# Interface mutations in a minibinder against a GTP-binding protein

Target, a GTP-binding protein or one domain of it: MSLEKHDLIHELPESKEAIHLLKTNSTHFAKLFDEYHEVDHAVHRVETGAENTSDEYLENLKKKRLNLKDQLFSMIREYEASTAS

Starting minibinder, 93 residues: SEEDEALERELEALERAARELRQEAAEEGEDTPEFLRAIGGILRMLAFARRPARELRRRGLSRGRRRALRRRLRFLLRIARRDLEEQQRERAA

The site is largely helical and comprises target residues from Leu21 to Lys31 and from Met75 to the C-terminus. The binder faces it with helix 2 (mutated here at positions 38–45) and helix 3 (68–90). All structures and binding effects are computed from modelled interfaces, and none is measured. Each mutant is compared with its parent, the best design up to that point.

## Ala38→Glu and Arg78→Ser

The predicted direction of binding for this pair is downward. In the parent, binder Ala38 rests against target Thr27, and binder Arg78 forms a salt bridge with target Glu78. The mutant cannot be placed reliably on the target. Serine cannot supply the charge pairing, and glutamate brings bulk and charge to a small contact, so either could be responsible.

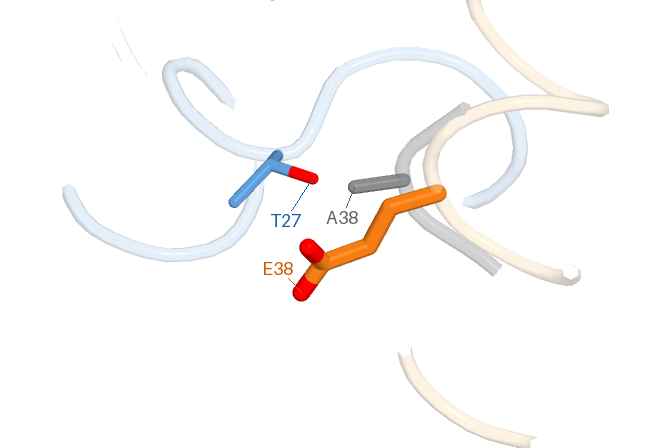
Binder Ala38→Glu beside target Thr27, with the old side chain gray, the new one orange and target residues blue. These views use one predicted model apiece and draw its polar contacts as dashes; the text follows the consensus of the predictions, so the two can differ.

## Gly41→Val and Glu90→Gln

With these mutations, the binder is expected to bind far less tightly, and its docking becomes uncertain. Binder Gly41 only grazes target Asn25, but there may be no room for a branched side chain. Glutamine at binder position 90 keeps the shape of glutamate while giving up the charge that pairs with target Lys31.

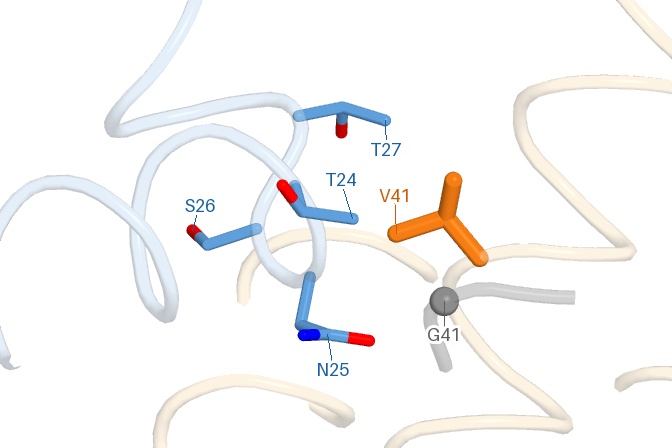
Binder Gly41→Val with target Thr24, Asn25, Ser26 and Thr27.

## Met45→Leu and Phe75→Tyr

Under this pair, predicted affinity moves upward. Binder Leu45 lies against target Asn25, as methionine does. Binder Tyr75 retains the phenylalanine's contacts with target Leu22, Glu78 and Tyr79, loses that with Ser82, and adds a hydrogen bond to the backbone of Met75. A hydroxyl that finds a partner is a plausible source of the gain, although leucine may contribute. Both mutations are carried forward.

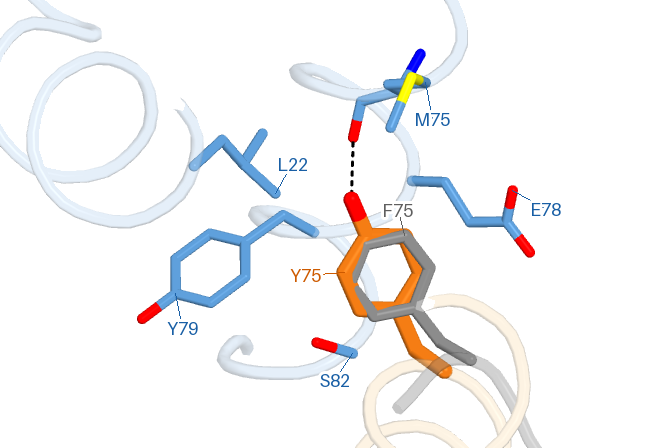
Binder Phe75→Tyr with target Leu22, Met75, Glu78, Tyr79 and Ser82.

## Asp83→Gly and Gln87→Asn

Binding of this mutant is expected to decrease sharply relative to the parent, and no dependable complex emerges. In the parent, binder Asp83 sits against target Ser26 and hydrogen-bonds both to it and to the Thr27 backbone. Glycine removes that side chain and tends to loosen helices. Binder Gln87 is only marginally in contact with Thr27, making its shortening the less likely cause.

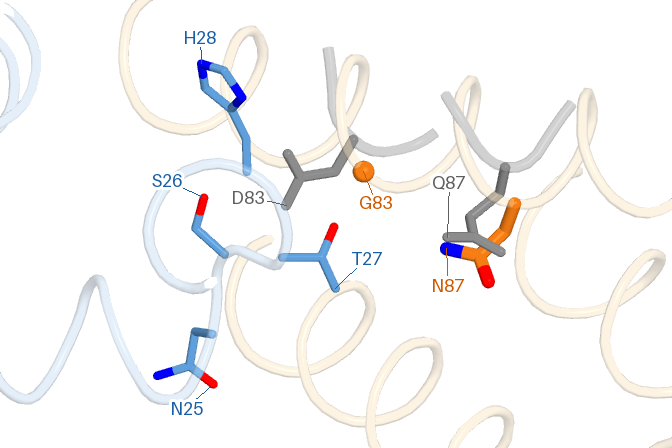
Binder Asp83→Gly and Gln87→Asn with target Asn25, Ser26, Thr27 and His28.

## Ile42→Val and Asp83→Ile

The predicted result is much weaker binding, with no settled binding mode. Isoleucine gives binder position 83 bulk but no side-chain acceptor for target Ser26 or the Thr27 backbone. Binder Ile42 merely brushes target Asn25, and valine is a conservative replacement, so suspicion falls mainly on the lost aspartate.

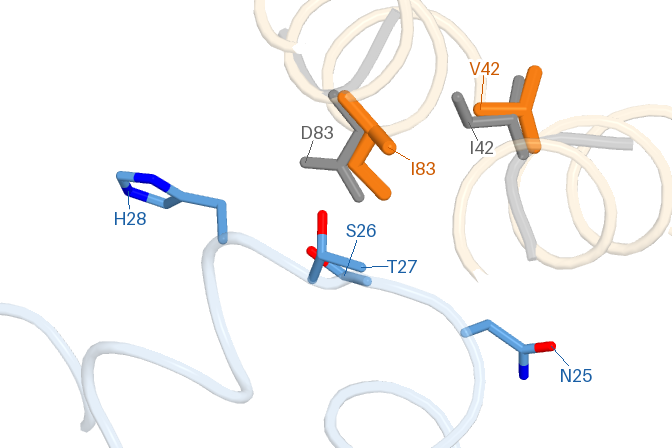
Binder Asp83→Ile and Ile42→Val, laid onto the parent's pose, with target Asn25, Ser26, Thr27 and His28.

## Leu43→Ala and Ala68→Gln

Here the predicted change in binding is upward. Binder Ala68 hardly reaches target Ser82 and Ala84, whereas glutamine rests on Ala84 and hydrogen-bonds to the backbone of Ala81, Ser82 and Ala84. Its amide probably suits the carbonyls left exposed where the target helix ends. Binder position 43 makes no persistent target contact with either side chain, though an indirect effect is possible. Both mutations enter the parent.

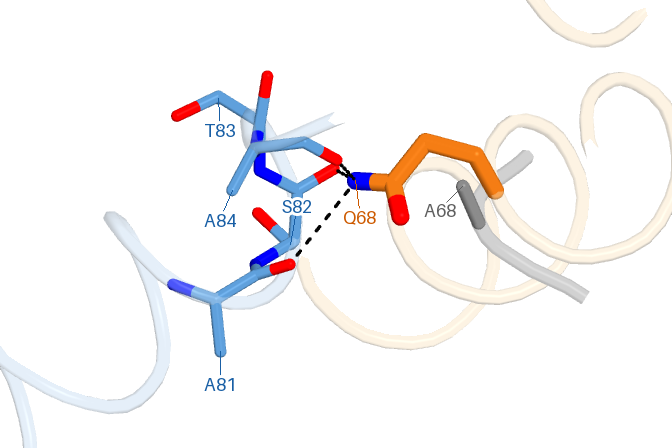
Binder Ala68→Gln with target Ala81, Ser82, Thr83 and Ala84.

## Ile79→Val and Asp83→Glu

This mutant is expected to bind far less tightly, and its position on the target is unresolved. Glutamate preserves the charge of binder Asp83, but its extra methylene may carry the carboxylate past target Ser26 and the Thr27 backbone. Valine also trims binder Ile79, which lightly touches target Ser26 and Met75.

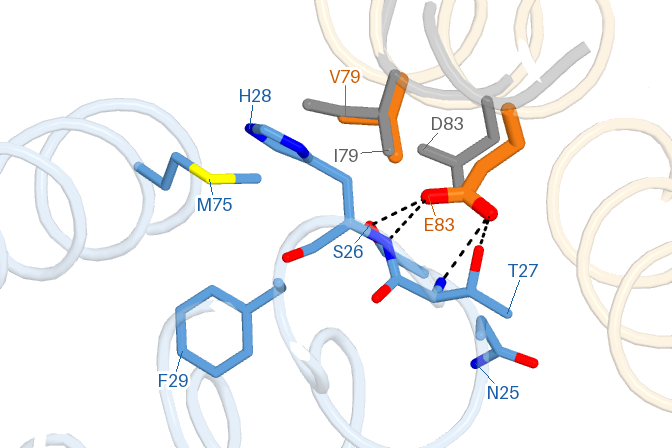
Binder Asp83→Glu and Ile79→Val with target Asn25, Ser26, Thr27, His28, Phe29 and Met75.

## Gly41→Gln, Arg44→Ser and Asp83→Lys

Under these mutations, computed affinity falls steeply, leaving no credible docking. Lysine turns binder position 83 from a short acceptor into a long donor, a poor match for target Ser26 and Thr27. Serine removes the binder arginine that hydrogen-bonds to target Asn25 and the Thr24 backbone, while Gln41 adds bulk near Asn25. Any of these could contribute.

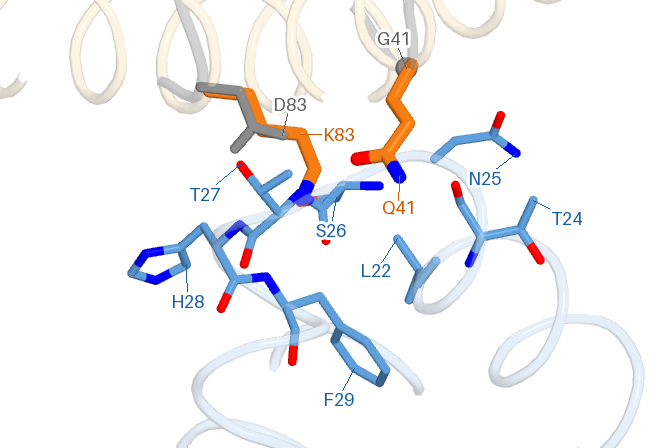
Binder Asp83→Lys and Gly41→Gln, laid onto the parent's pose, with target Leu22 and Thr24 through Phe29.

## Glu86→Leu and Glu90→Arg

Binding is expected to decrease relative to the parent. Both binder glutamates form salt bridges with target Lys31. In the mutant, Leu86 leans on target His28 instead, and Arg90, now carrying the same charge as the lysine, finds no lasting partner. Elsewhere, binder Gln68 and Asp83 lose their hydrogen bonds to the Ala81 and Thr27 backbones, respectively, and binder Arg71 leaves target Ser82. The new nonpolar contact apparently does not compensate.

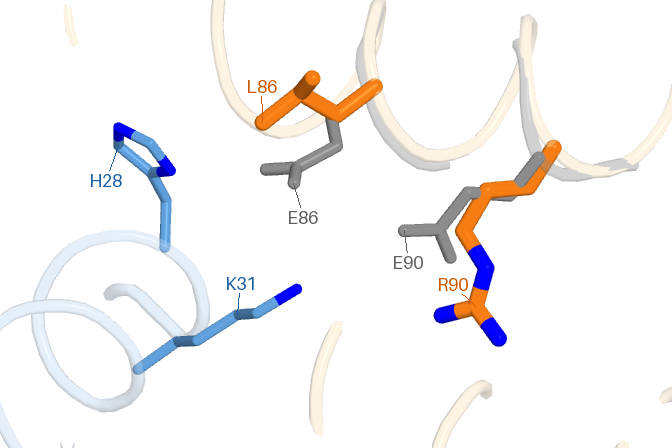
Binder Glu86→Leu and Glu90→Arg with target His28 and Lys31.

## Arg71→Tyr and Glu86→Leu

In short, weaker binding is predicted. Binder Tyr71 keeps the arginine's contacts with target Ala81 and Ser82 but lacks its hydrogen bond to the Ala81 backbone. Binder Leu86 again trades the Lys31 salt bridge for contact with His28. Each mutation gives up a polar interaction, and their shares of the loss cannot be separated.

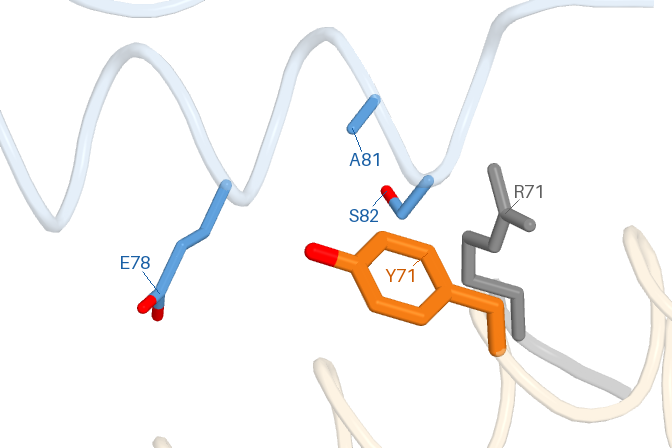
Binder Arg71→Tyr with target Glu78, Ala81 and Ser82.

## Leu45→Tyr and Asp83→Glu

The predicted direction is steeply downward, and the complex cannot be modelled with confidence. Tyrosine may be too large for the space that binder Leu45 occupies against target Asn25. However, Glu83 has now accompanied a large predicted loss with different partner mutations, which points to disturbed hydrogen bonding at target Ser26 and Thr27.

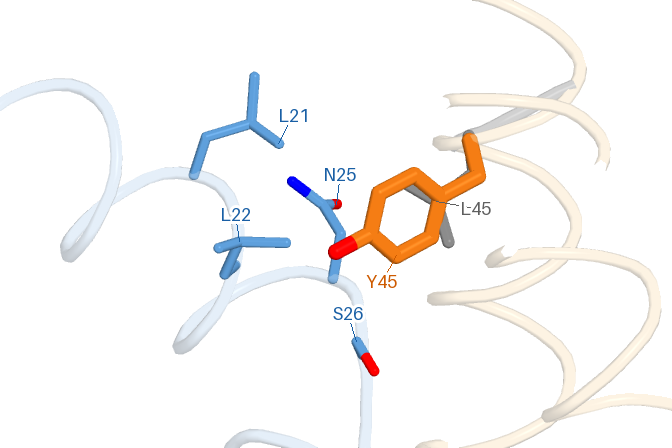
Binder Leu45→Tyr, laid onto the parent's pose, with target Leu21, Leu22, Asn25 and Ser26.

## Ile42→Tyr and Glu86→Asp

With this pair, the binder is expected to bind much less tightly and has no well-defined placement. Binder Asp86 may be too short to reach target Lys31. Yet the Leu86 mutants still dock without that salt bridge, so the large ring at binder position 42, on the fringe of target Asn25, may be the greater problem.

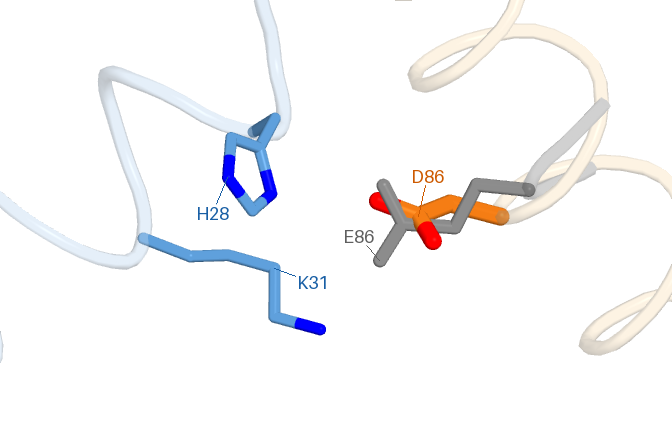
Binder Glu86→Asp with target His28 and Lys31.

## Tyr75→Val and Arg82→Ile

Predicted affinity rises under these mutations. Binder Val75 retains contact with target Glu78, Tyr79 and Ser82 but gives up Leu22 and the hydrogen bond to the Met75 backbone. Binder Ile82 lies against target His28, as arginine does. The contacts do not explain the gain. Isoleucine may offer the histidine ring a better nonpolar surface while removing positive charge near target Lys31. Both mutations are retained.

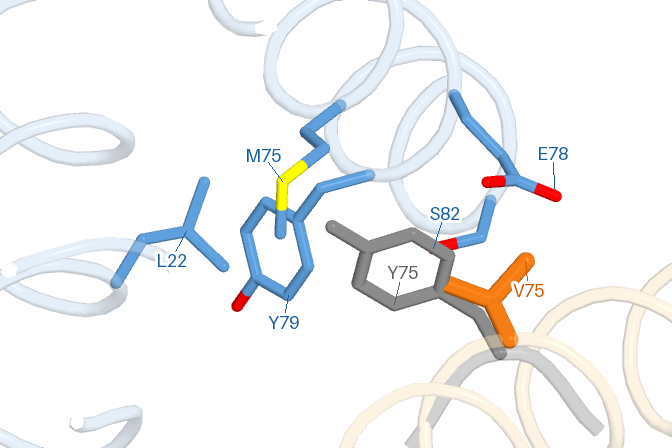
Binder Tyr75→Val with target Leu22, Met75, Glu78, Tyr79 and Ser82.

## Ala38→Ser and Arg44→Thr

Binding is expected to stay about level with the parent. Binder Ser38 replaces a nonpolar contact with target Thr27 by a hydrogen bond, while binder Thr44 makes the opposite exchange at target Asn25. The effects may cancel, or both may be small. The parent is unchanged.

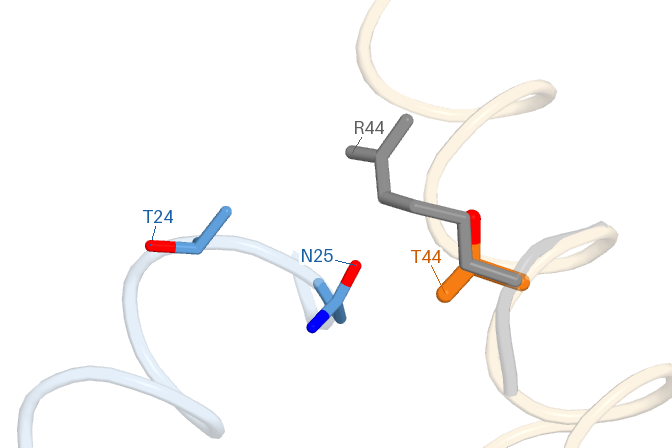
Binder Arg44→Thr with target Thr24 and Asn25.

## Ala38→Asp and Val75→Tyr

The computed outcome is much weaker binding. Binder Asp38 hydrogen-bonds to target Thr27, and binder Asp83 gains contact with the same residue. Binder Tyr75 recovers target Leu22 and the Met75 backbone hydrogen bond, though it loses Ser82. These contacts do not account for so large a drop. Since Tyr75 appears in an earlier improvement, Asp38 is the stronger suspect, perhaps because it crowds a second carboxylate near Asp83.

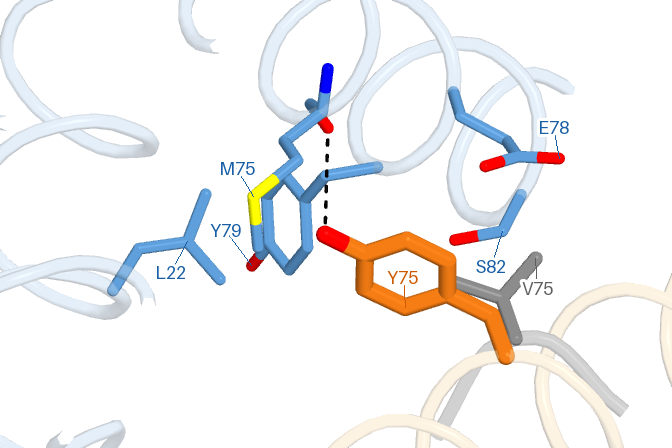
Binder Val75→Tyr with target Leu22, Met75, Glu78, Tyr79 and Ser82.

## Arg72→Phe and Arg78→Tyr

The predicted shift is strongly downward, with no trustworthy bound arrangement. In the parent, binder Arg72 lies along target Ser82, and binder Arg78 pairs with target Glu78. Rigid, uncharged rings probably fit these polar contacts poorly. Both mutants lacking Arg78 fail to dock reliably, although each carries another mutation.

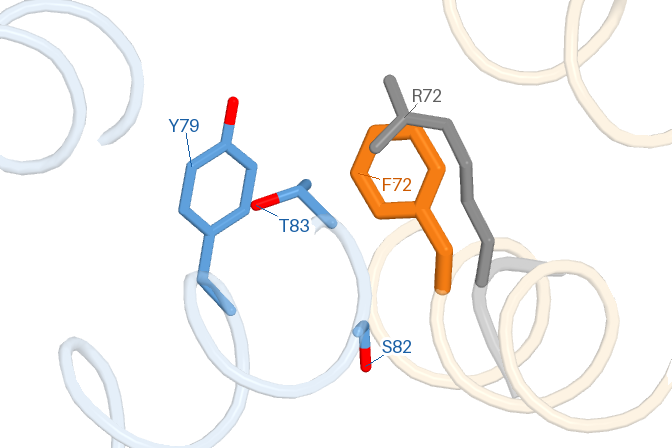
Binder Arg72→Phe with target Tyr79, Ser82 and Thr83.

## Leu45→Ser, Arg71→His and Arg72→Lys

With these mutations, the binder is expected to bind less tightly. Binder Ser45 keeps only a trace of the leucine's contact with target Asn25. Binder His71 leaves target Ser82 and just grazes Glu78, while Lys72 preserves its contact with Ser82. The interface also rearranges: binder Phe48 moves from target Leu21 to Thr83, and binder Arg44 and Leu76 settle against Asn25 and Tyr79, respectively. The shorter side chains at 45 and 71 plausibly underlie the loss.

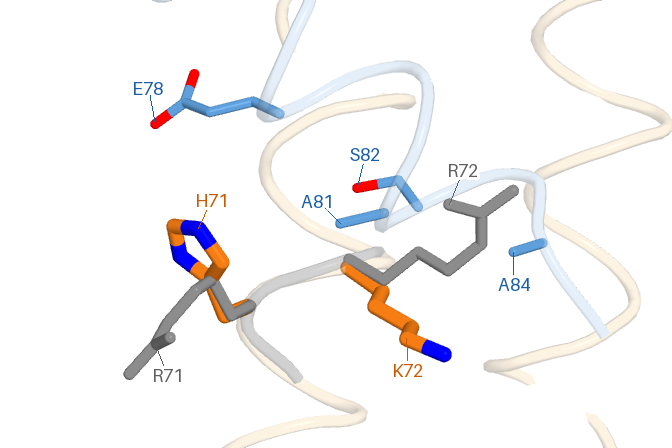
Binder Arg72→Lys and Arg71→His, with the parent laid onto the mutant's pose, beside target Glu78, Ala81, Ser82 and Ala84.

## Val75→Tyr, Leu76→Phe and Glu85→Asp

Under this combination, predicted affinity moves upward. Binder Tyr75 regains target Leu22 and the Met75 backbone hydrogen bond while keeping Glu78, Tyr79 and Ser82. Binder Phe76 rests against target Tyr79, which leucine scarcely reaches, and binder Ile79 closes onto Met75. Binder position 85 has no sustained target contact before or after. Fuller filling of this nonpolar patch probably explains the gain, and the result supports Asp38 as the earlier liability. All three mutations are kept.

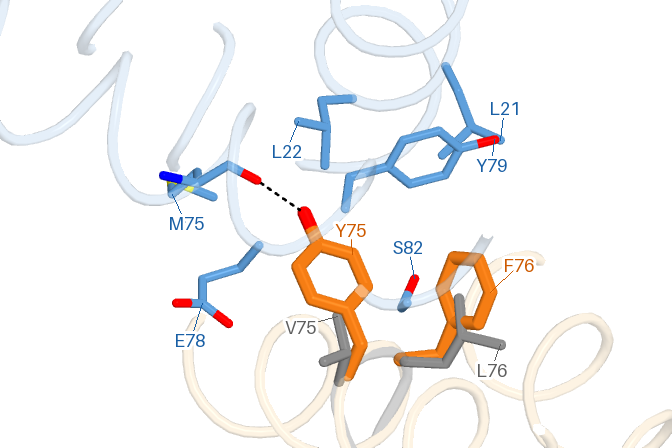
Binder Val75→Tyr and Leu76→Phe with target Leu21, Leu22, Met75, Glu78, Tyr79 and Ser82.

## Final design

This last mutant is the best overall, with a confidently modelled interface and predicted binding far stronger than that of the starting design. It carries Leu43→Ala, Met45→Leu, Ala68→Gln, Phe75→Tyr, Leu76→Phe, Arg82→Ile and Glu85→Asp.

Final sequence: SEEDEALERELEALERAARELRQEAAEEGEDTPEFLRAIGGIARLLAFARRPARELRRRGLSRGRRRQLRRRLRYFLRIARIDLDEQQRERAA

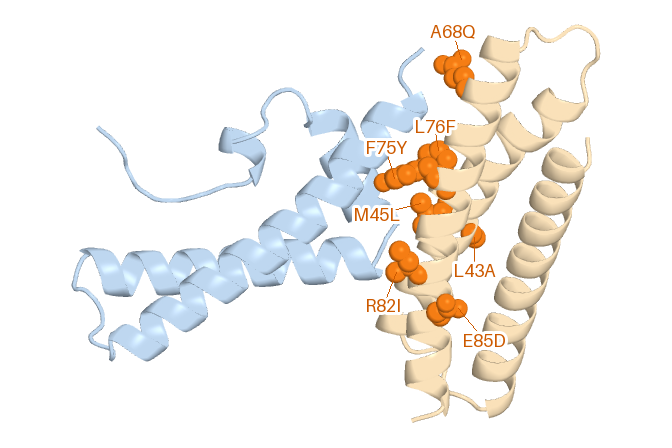
The final complex, with the target pale blue, the binder pale orange and side chains that differ from the start shown as orange spheres.

## What the predictions favor

Because mutations always come in groups, single-position preferences remain inferences. The clearest is for binder Asp83, a short acceptor suited to target Ser26 and the Thr27 backbone. Every mutant replacing it, even with glutamate, has far weaker predicted binding. The predictions also favor binder Glu86 and Glu90 opposite target Lys31, with nonpolar Ile82 against His28.

The target patch formed by Leu21, Leu22, Met75 and Tyr79 is best served by nonpolar and aromatic binder residues: Phe48, Tyr75, Phe76 and Ile79. Tyr75 adds a backbone hydrogen bond, although valine is also accommodated. At target Asn25, the preferred arrangement is medium-sized Leu45 beside Arg44, for which threonine may substitute.

Near the target's C-terminus, long hydrogen-bond donors are favored. Binder Arg71 engages the Ala81 backbone, and Gln68 makes similar bonds when introduced, although these are not among the final design's main contacts. Arg78 likewise appears worth keeping near target Glu78.

The predictions argue against acidic residues at binder position 38, added bulk at 41 and 42, very small or very large side chains at 45, and rings in place of the arginines at 71, 72 and 78.